# An antibody Fv against a DUF3850 domain

A loop phenylalanine, with an arginine beside it, was the most distinctive residue of this site on a DUF3850 domain-containing protein from Bacteria candidate phyla. All structures and binding outcomes here were computed, not measured.

Target: MEIKKKCWPEFFEKFCSGERTLELRLADFDLKTGDTLVFEEYDPATKQYTGRSASFRCNKVEPSAQDPLRFYSAEDVRKHGFWLIELEKE

Starting Fv: VH: QVQLQQSGPELVRPGVSVKISCKGSGYDFTKHDMHWVKQSHAKSLEWIGVFNPREDKINYNQKFKGRATMTVDKSSSTAYMELARLTSEDSAIYYCARDNGKYDFLPQLAYWGQGTSVTVSS VL: DIVLTQSPASLAVSLGQRATISCRASESLRLLSLNFLNWFQQKPGQPPKLLISAGSNLQSGVPARFIGSGSGTDFSLNIHPVEEDDTAMYFCQQILSSPITFGGGTKLEIK

Structure prediction before any mutation:
């Protein structure tokens, strides 16, 4: 399954270089090991996609009830939890 | 070279507010979270909160919510933390610290301001 | 809130020997392959200095004689061999859940 997600430019660069191999996302969508995440580079300052994208295989997906990102509401955290994801560039 | 320069010491009376500044230089201010930490004595470090300048999102430690206000001025690359209704228990050193991690969910506070001493006279 | 209990509160170690500082979390800090725990050193009059991230990852510019280990709820910082410059306060910090919390600190003195 292929799932598209926004990725900030500085993290997009790190995923593409292999410096960053882990991702944490609010689990408001279905995800399992073996799925593909397609990161679409998105600049929050301009609120626009840059036109770059890259595909990554989810080698491991683990749920978490904890919010290490710390910017979601308590309701969203309770309702969804998070996916912690090991990624490999395809 | 990354530097965080904080405003100078404050001596204030109980019940007033203090606003501490933290000017960042040597990096893109808008791409790194800024944390604030209180140290009331050598063994007491308390996290006040974090400001994400990418989306202007904030998370406060509930202990400080309603008294602490964190803001930024992106044009001057300066973060601010204002603490209201001060008591003697607020006498402490206050630090700003910049996240330097490769993961937004694993903060690595590698760069710290020099600290701002706040003394609330009794 | 996740409570971090450090031990000992203070220790004195002879130059060249091993110092061991423990940090126990009230909840597991492990998620997937990561431990959401950092170690800081703080010398008098200075801000905290990040030594180790994610339980065991040595920060740039930090000597290899600082070794972080452990997983889940039990973590340790080992310093071997201890040098004069290591006289400081040491703190663990958890970053798994809000609020971020620190341990109560361990004072290391060199005899």
């Amino acid at each position: 399954m292929e799932i598209k997600k926004k990725c900030w430019p500085e993290f997009f660069e790190k995923f593409c270089s292999g410096e960053r191999t882990l991702e944490l996302r609010l689990a408001d969508f279905d995800l399992k090991t073996g799925d593909t995440l397609v990161f679409e580079e998105y600049d929050p300052a301009t609120k626009q996609y840059t036109g770059r994208s890259a595909s990554f295989r989810c080698n491991k997906v683990e749920p978490s009830a904890q919010d290490p990102l710390r910017f979601y509401s308590a309701e969203d955290v309770r309702k969804h939890g998070f996916w912690l994801i090991e990624l490999e560039k395809e | 070279q990354v530097q965080l320069q904080q405003s100078g010491p404050e001596l204030v009376r109980p019940g007033v507010s203090v606003k501490i500044s933290c000017k960042g230089s040597g990096y893109d201010f808008t791409k790194h979270d800024m944390h604030w930490v209180k140290q009331s004595h050598a063994k007491s470090l308390e996290w006040i909160g974090v400001f994400n300048p990418r989306e202007d999102k904030i998370n406060y430690n509930q202990k400080f919510k309603g008294r602490a206000t964190m803001t930024v001025d992106k044009s001057s690359s300066t973060a601010y933390m204002e603490l209201a209704r001060l008591t003697s228990e607020d006498s402490a050193i206050y630090y700003c610290a910049r996240d330097n991690g490769k993961y937004d969910f694993l903060p690595q506070l590698a760069y710290w301001g020099q600290g701002t001493s706040v003394t609330v006279s009794s | 809130d996740i409570v971090l209990t450090q031990s000992p509160a203070s220790l004195a170690v002879s130059l060249g020997q091993r110092a061991t500082i423990s940090c126990r979390a009230s909840e597991s800090l492990r998620l997937l392959s990561l431990n959401f725990l950092n170690w800081f050193q703080q010398k008098p009059g200075q801000p905290p200095k990040l030594l180790i991230s994610a339980g065991s990852n040595l920060q740039s510019g930090v000597p290899a004689r600082f070794i972080g280990s452990g997983s889940g709820t039990d973590f340790s910082l080992n310093i071997h061999p201890v040098e004069e410059d290591d006289t400081a306060m040491y703190f663990c910090q958890q970053i798994l859940s809000s609020p971020i919390t620190f341990g109560g600190g361990t004072k290391l003195e060199i005899k």

Numbering is sequential along each chain. H: and L: mark the antibody's heavy and light chains, and unprefixed residues are the target's. Each variant was built on the best design so far, the reference, and compared with it.

At the start, CDR-H2 surrounded Phe71 and reached Trp8 and Glu10. CDR-H3 lay across Glu19 to Leu24, and CDR-L1 met the strands around Leu84.

## The Leu84 and Glu10 flanks

Changing L:Leu31 to Tyr made predicted affinity fall sharply. Leucine had packed against Ser64 and Leu84, whereas tyrosine met Gln66 instead. CDR-H3 contacts with Leu69 and the L:Phe36 contact with Pro68 also went, suggesting that the larger ring displaced its neighbours.

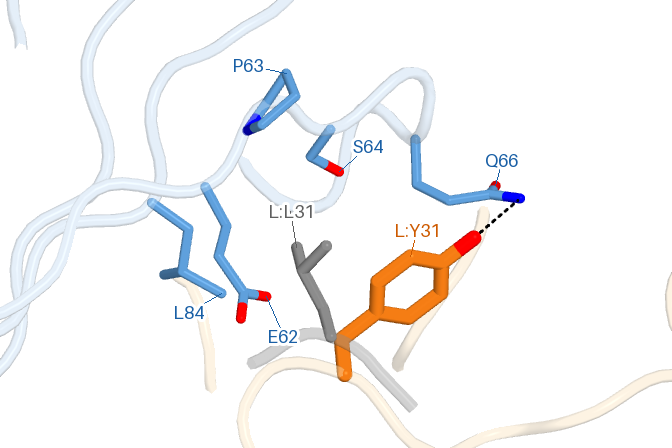
L:Leu31 to Tyr near Ser64, Gln66 and Leu84, with the old side chain gray, the new one orange and target residues blue. Here and below, any dashes link polar atoms that lie close in one sampled model; the discussion ignores those that don't recur across predictions.

With L:Leu32 to Phe, computed binding went up. The ring kept leucine's contacts with Lys60, Glu62 and Leu84 and added Glu86, probably covering more of the strand surface. This became the reference, and its later models placed the ring against Leu22 and Leu84.

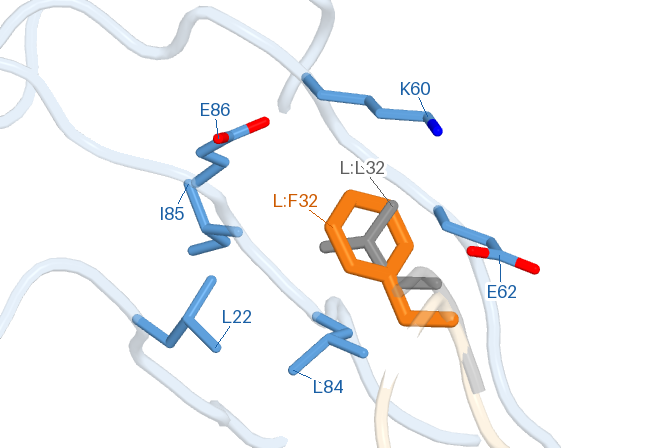
L:Leu32 to Phe among Lys60, Glu62, Leu84 and Glu86.

H:Lys31 to Arg was expected to enhance affinity. Lysine had only packed against Glu10, while arginine formed a salt bridge with it and also reached Pro9. The broad guanidinium group seemed better placed to meet the carboxylate, and the edit was kept.

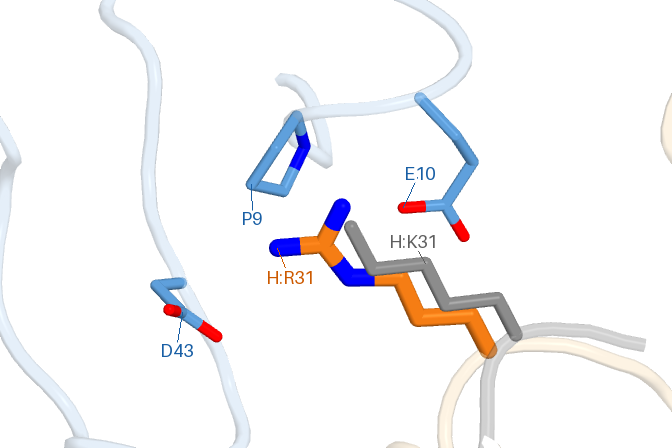
H:Lys31 to Arg beside Pro9 and Glu10.

Predicted affinity fell steeply for L:Phe32 to Arg. Arginine made salt bridges with Glu62 and Glu86 and a hydrogen bond to the Leu84 backbone, but it left Leu22 and approached the like-charged Lys60. The new polar contacts apparently could not make up for losing the hydrophobic ring.

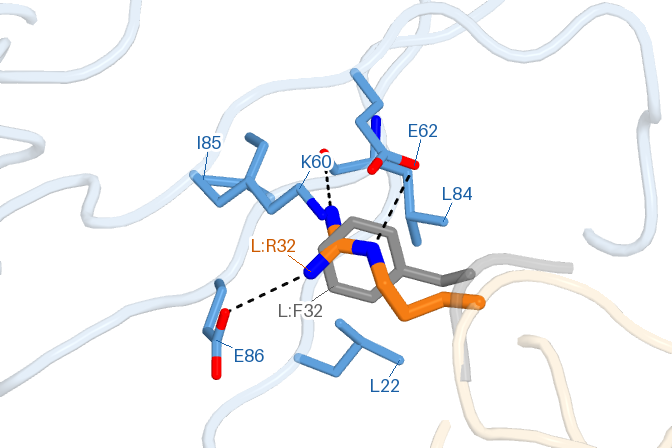
L:Phe32 to Arg near Leu22, Lys60, Glu62, Leu84 and Glu86.

## CDR-H2 and CDR-L1

H:Lys57 to Ile sent computed binding far down. Both side chains packed against Phe71, so the contacts did not explain the loss.

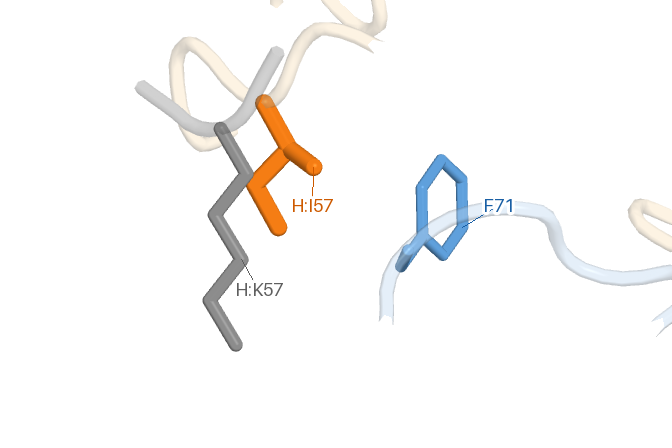
H:Lys57 to Ile next to Phe71.

For L:Leu31 to Ser, predicted affinity fell a long way. Leucine lay against Pro68 and Leu84 in this reference, and serine only grazed Leu84. Heavy-chain contacts with Lys14, Leu69 and Arg70 were lost too. Taken with the tyrosine result, this suggested a space suited to a medium-sized aliphatic group.

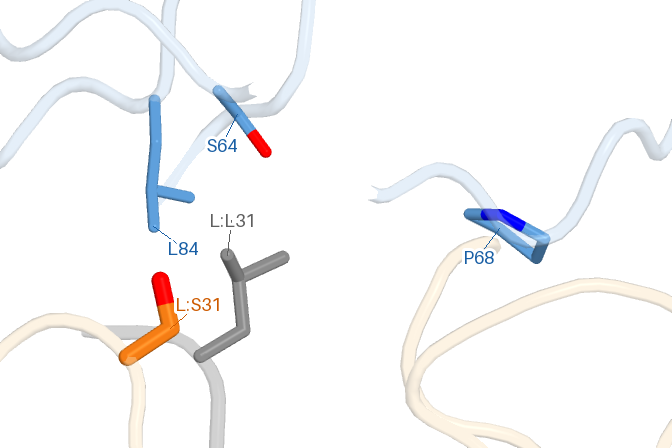
L:Leu31 to Ser near Ser64, Pro68 and Leu84.

L:Asn35 to Gln left computed binding about level. Neither amide made a lasting contact with the target, and asparagine stayed.

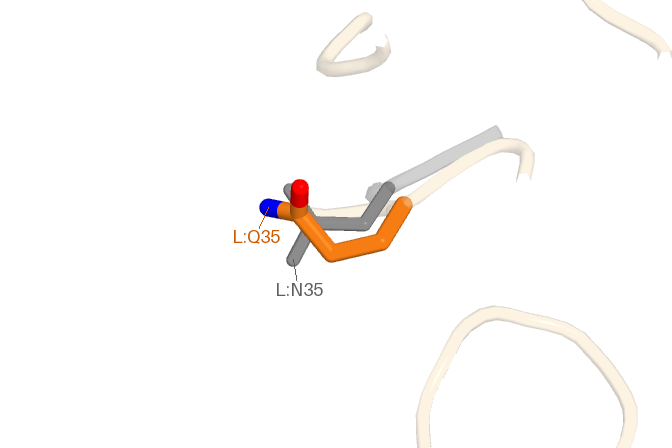
L:Asn35 to Gln, with no target residue close enough to draw.

H:Arg54 to Gly was expected to reduce affinity greatly. Arginine had rested against Trp8 and Pro44 while forming a salt bridge with Glu10. The variant could not be placed reliably on the target, plausibly because glycine supplies neither the packing nor the charge.

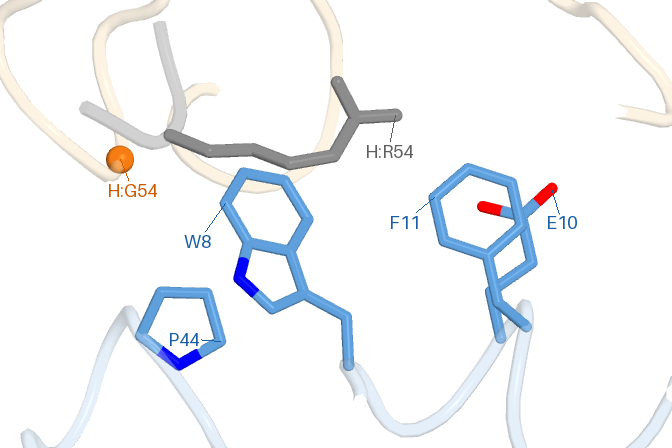
H:Arg54 to Gly near Trp8, Glu10 and Pro44.

## Around Arg70 and Phe71

Computed binding went down markedly with H:Pro107 to Arg. Proline had packed against Arg70, whereas arginine met Leu69 and hydrogen-bonded to its backbone. H:Trp47, H:Val50 and H:Asn59 all lost Arg70 as well, so the long cationic side chain may have pushed that residue out of its seat.

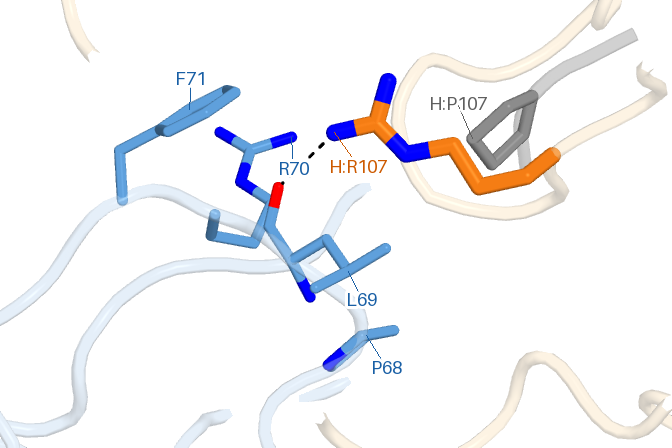
H:Pro107 to Arg beside Leu69 and Arg70.

A variant combining H:Asn52 to Arg, H:Pro107 to Asp and L:Ser98 to Leu had far lower predicted affinity. Originally the asparagine lay against Phe71 and the proline against Arg70, which the serine just brushed. No dependable pose emerged, so there was no evidence that aspartate paired with Arg70, and no single edit could be blamed.

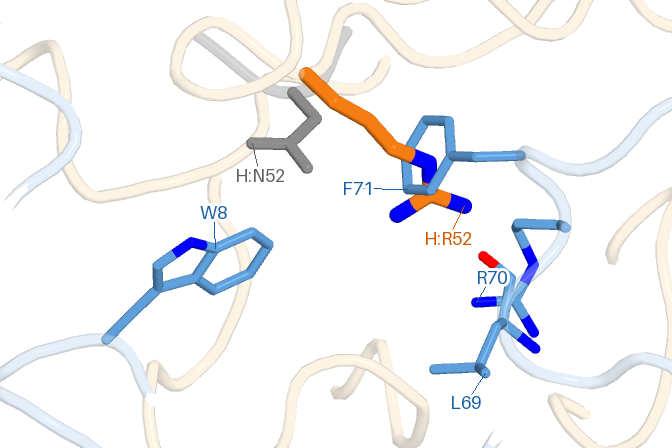
H:Asn52 to Arg near Trp8, Arg70 and Phe71, with the variant laid onto the earlier design's pose.

Together, H:Val50 to Ile, H:Asn59 to Tyr and L:Phe36 to Ile were expected to reduce affinity severely. Both heavy-chain positions had packed against Arg70 and Phe71, with the asparagine also bonding to the Arg70 backbone. Their larger replacements made only glancing contacts, and L:Ile36 lost Pro68. H:Tyr103 gained hydrogen bonds to Thr21, but these apparently did not offset the looser hold on the loop.

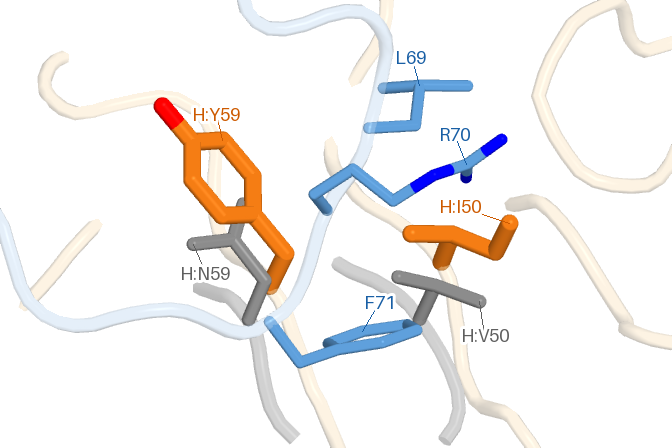
H:Asn59 to Tyr and H:Val50 to Ile around Leu69, Arg70 and Phe71.

When H:Ile58 to Thr, H:Asp99 to Ala and L:Ile100 to Leu were combined, predicted affinity rose. Before and after, H:58 skimmed Phe71, L:100 skimmed Arg70 and H:99 had no persistent target contact, while H:Asp104 lost Leu69. The contacts did not account for the gain, which may have come from within the antibody. All three edits entered the reference.

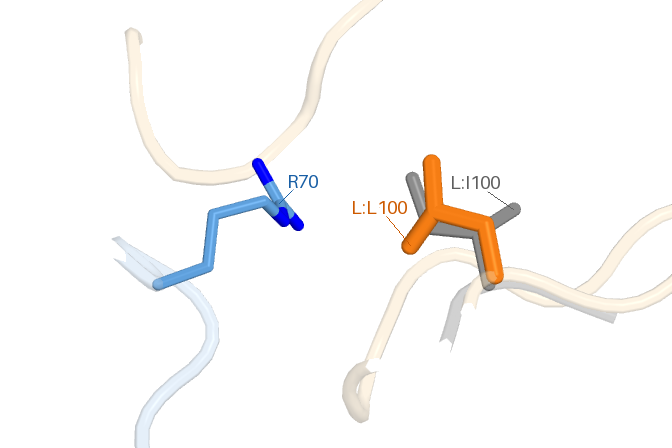
L:Ile100 to Leu near Arg70.

## CDR-H3 and the surrounding loops

Computed binding went down for H:Lys102 to Val with L:Leu31 to Phe and L:Phe32 to Leu. Valine kept the main-chain hydrogen bond to Arg20 but lost Lys14 and the bond to the Glu19 backbone, which lysine's amine could supply. L:Phe31 exchanged Pro68 for Ser64, and L:Leu32 gave up Leu22 and Ile85 for Glu62. The last edit undid an earlier gain, though its share here was not isolated.

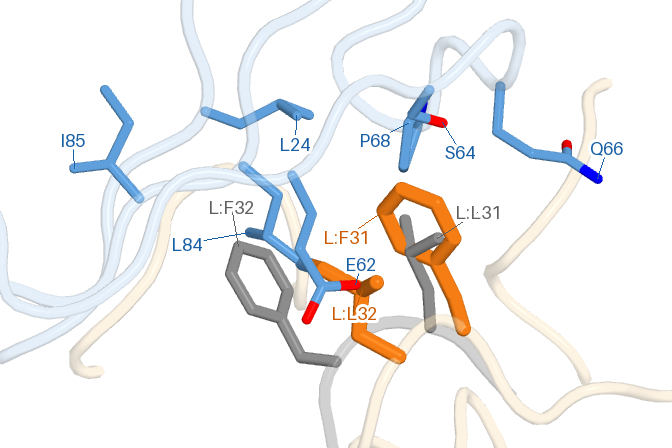
L:Leu31 to Phe and L:Phe32 to Leu near Glu62, Ser64, Pro68, Leu84 and Ile85.

H:Arg31 to Tyr, H:Asp104 to Asn and L:Phe32 to Leu together made predicted affinity fall heavily. Tyrosine lost the salt bridge to Glu10. Asparagine lost the one to Arg20 and the packing on Phe11, making a main-chain hydrogen bond to Arg70 instead, and leucine again left Leu22. Neutralizing H:104 removed a like-charge approach to Glu23, but the combined losses seemed to outweigh any relief.

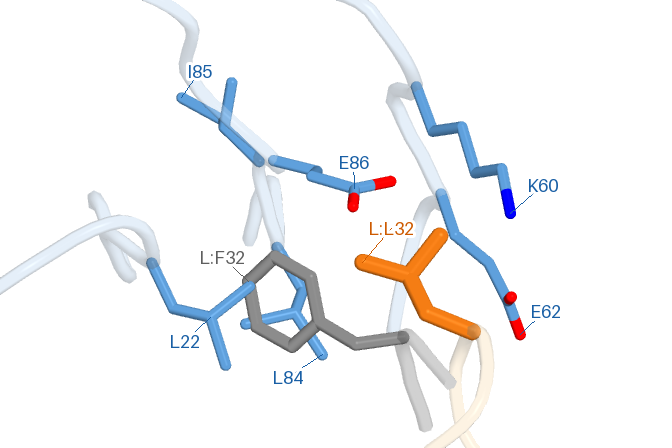
L:Phe32 to Leu near Leu22, Glu62 and Leu84, with the old binder laid onto the new pose.

H:Thr30 to Ile was expected to leave affinity essentially unchanged. Threonine had only brushed Ala45, while isoleucine packed against both Pro44 and Ala45. Extra contact at this rim evidently counted for little, and the edit was not kept.

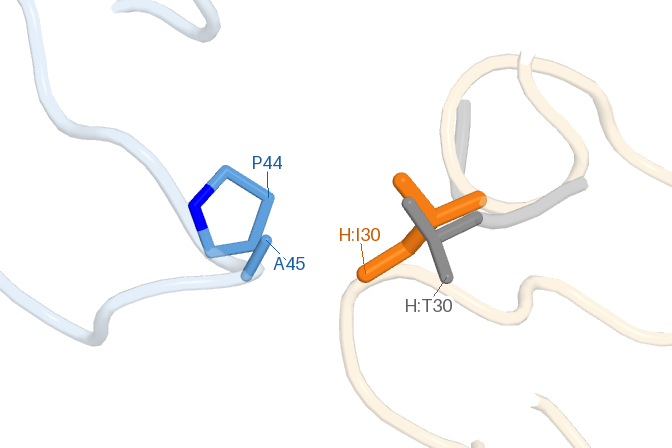
H:Thr30 to Ile beside Pro44 and Ala45.

L:Leu34 to Arg brought a large fall in predicted affinity. Both residues packed against Leu22. H:Tyr103 gained hydrogen bonds to Thr21, while H:Val50 lost Arg70. The contacts offered only a partial explanation, but a charge against hydrophobic Leu22 was probably costly.

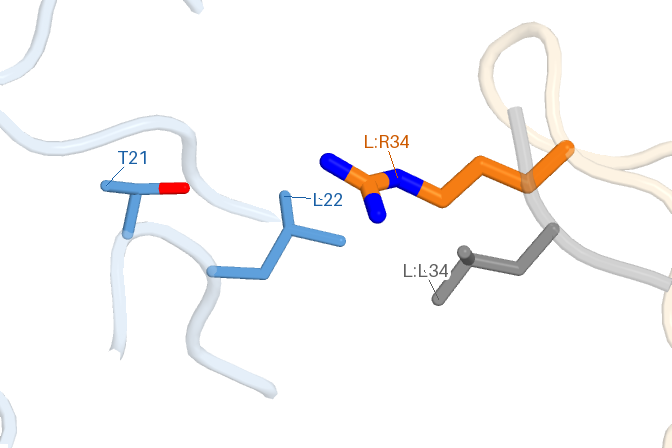
L:Leu34 to Arg beside Thr21 and Leu22.

With H:Asn52 to Val, H:Arg54 to Thr and H:Pro107 to Gln, computed binding went down drastically. The original residues had met Phe71, the patch around Trp8 and Glu10, and Arg70, respectively. The variant's pose was too uncertain to read. Earlier single edits at H:54 and H:107 made both suspects, without settling the cause.

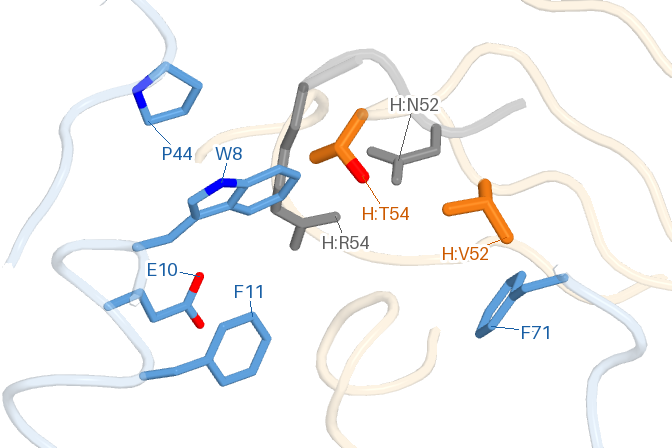
H:Arg54 to Thr and H:Asn52 to Val near Trp8, Glu10, Pro44 and Phe71.

The combination of H:Asn52 to Ala, H:Lys102 to Met and L:Ile95 to Gln was expected to reduce affinity substantially. Alanine still met Phe71. Methionine, however, lost Lys14 and the hydrogen bonds to Glu19 and Arg20, merely grazing Trp8, Glu10 and Phe11. L:Gln95 lost the main-chain bond to Arg70, and H:Arg31 no longer packed on Glu10. This suggested a shifted pose, with the responsible edit unresolved.

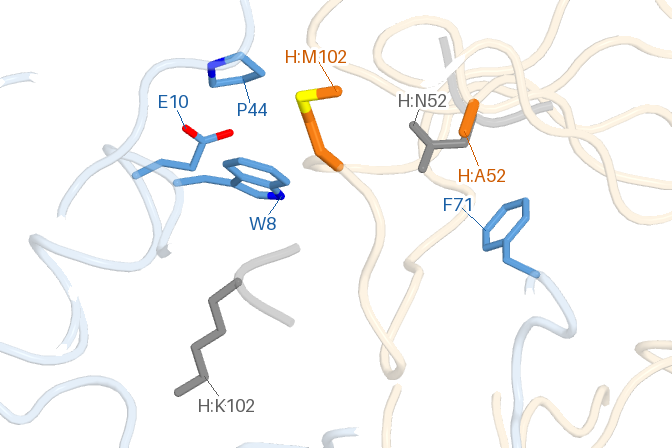
H:Lys102 to Met and H:Asn52 to Ala near Trp8, Glu10 and Phe71, with the old binder laid onto the new pose.

## The interface as a whole

The best design carried H:Lys31 to Arg, H:Ile58 to Thr, H:Asp99 to Ala, L:Leu32 to Phe and L:Ile100 to Leu. Its predicted affinity was far above that of the starting Fv, and its interface was modelled with confidence.

Final Fv: VH: QVQLQQSGPELVRPGVSVKISCKGSGYDFTRHDMHWVKQSHAKSLEWIGVFNPREDKTNYNQKFKGRATMTVDKSSSTAYMELARLTSEDSAIYYCARANGKYDFLPQLAYWGQGTSVTVSS VL: DIVLTQSPASLAVSLGQRATISCRASESLRLFSLNFLNWFQQKPGQPPKLLISAGSNLQSGVPARFIGSGSGTDFSLNIHPVEEDDTAMYFCQQILSSPLTFGGGTKLEIK

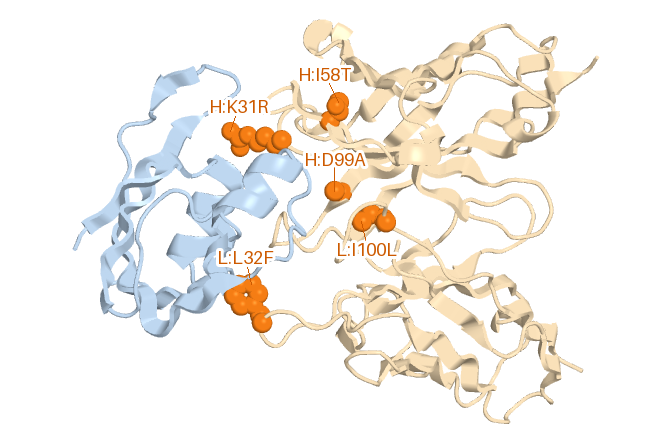
The final complex, with the target pale blue, the binder pale orange and side chains that differ from the start as orange spheres.

The predictions favored arginines at H:31 and H:54, both pairing with Glu10. Around Arg70 and Phe71 they favored H:Lys57 and compact H:Pro107, along with H:Val50, H:Asn52 and H:Asn59, which were changed only in combinations. Against the hydrophobic surface of Leu22, Pro68 and Leu84, they preferred leucine at L:31 and L:34 and an aromatic ring at L:32.

In CDR-H3, the best model used H:Lys102 for hydrogen bonds to Glu19 and Arg20, H:Asp104 for a salt bridge to Arg20, and H:Tyr103 and H:Phe105 to cover Leu22, though none was tested alone. The predictions argued against arginine at L:32, L:34 or H:107, a much larger or smaller residue at L:31, and stripping the side chain from H:54. New salt bridges or hydrogen bonds did not improve computed binding when established packing was lost with them.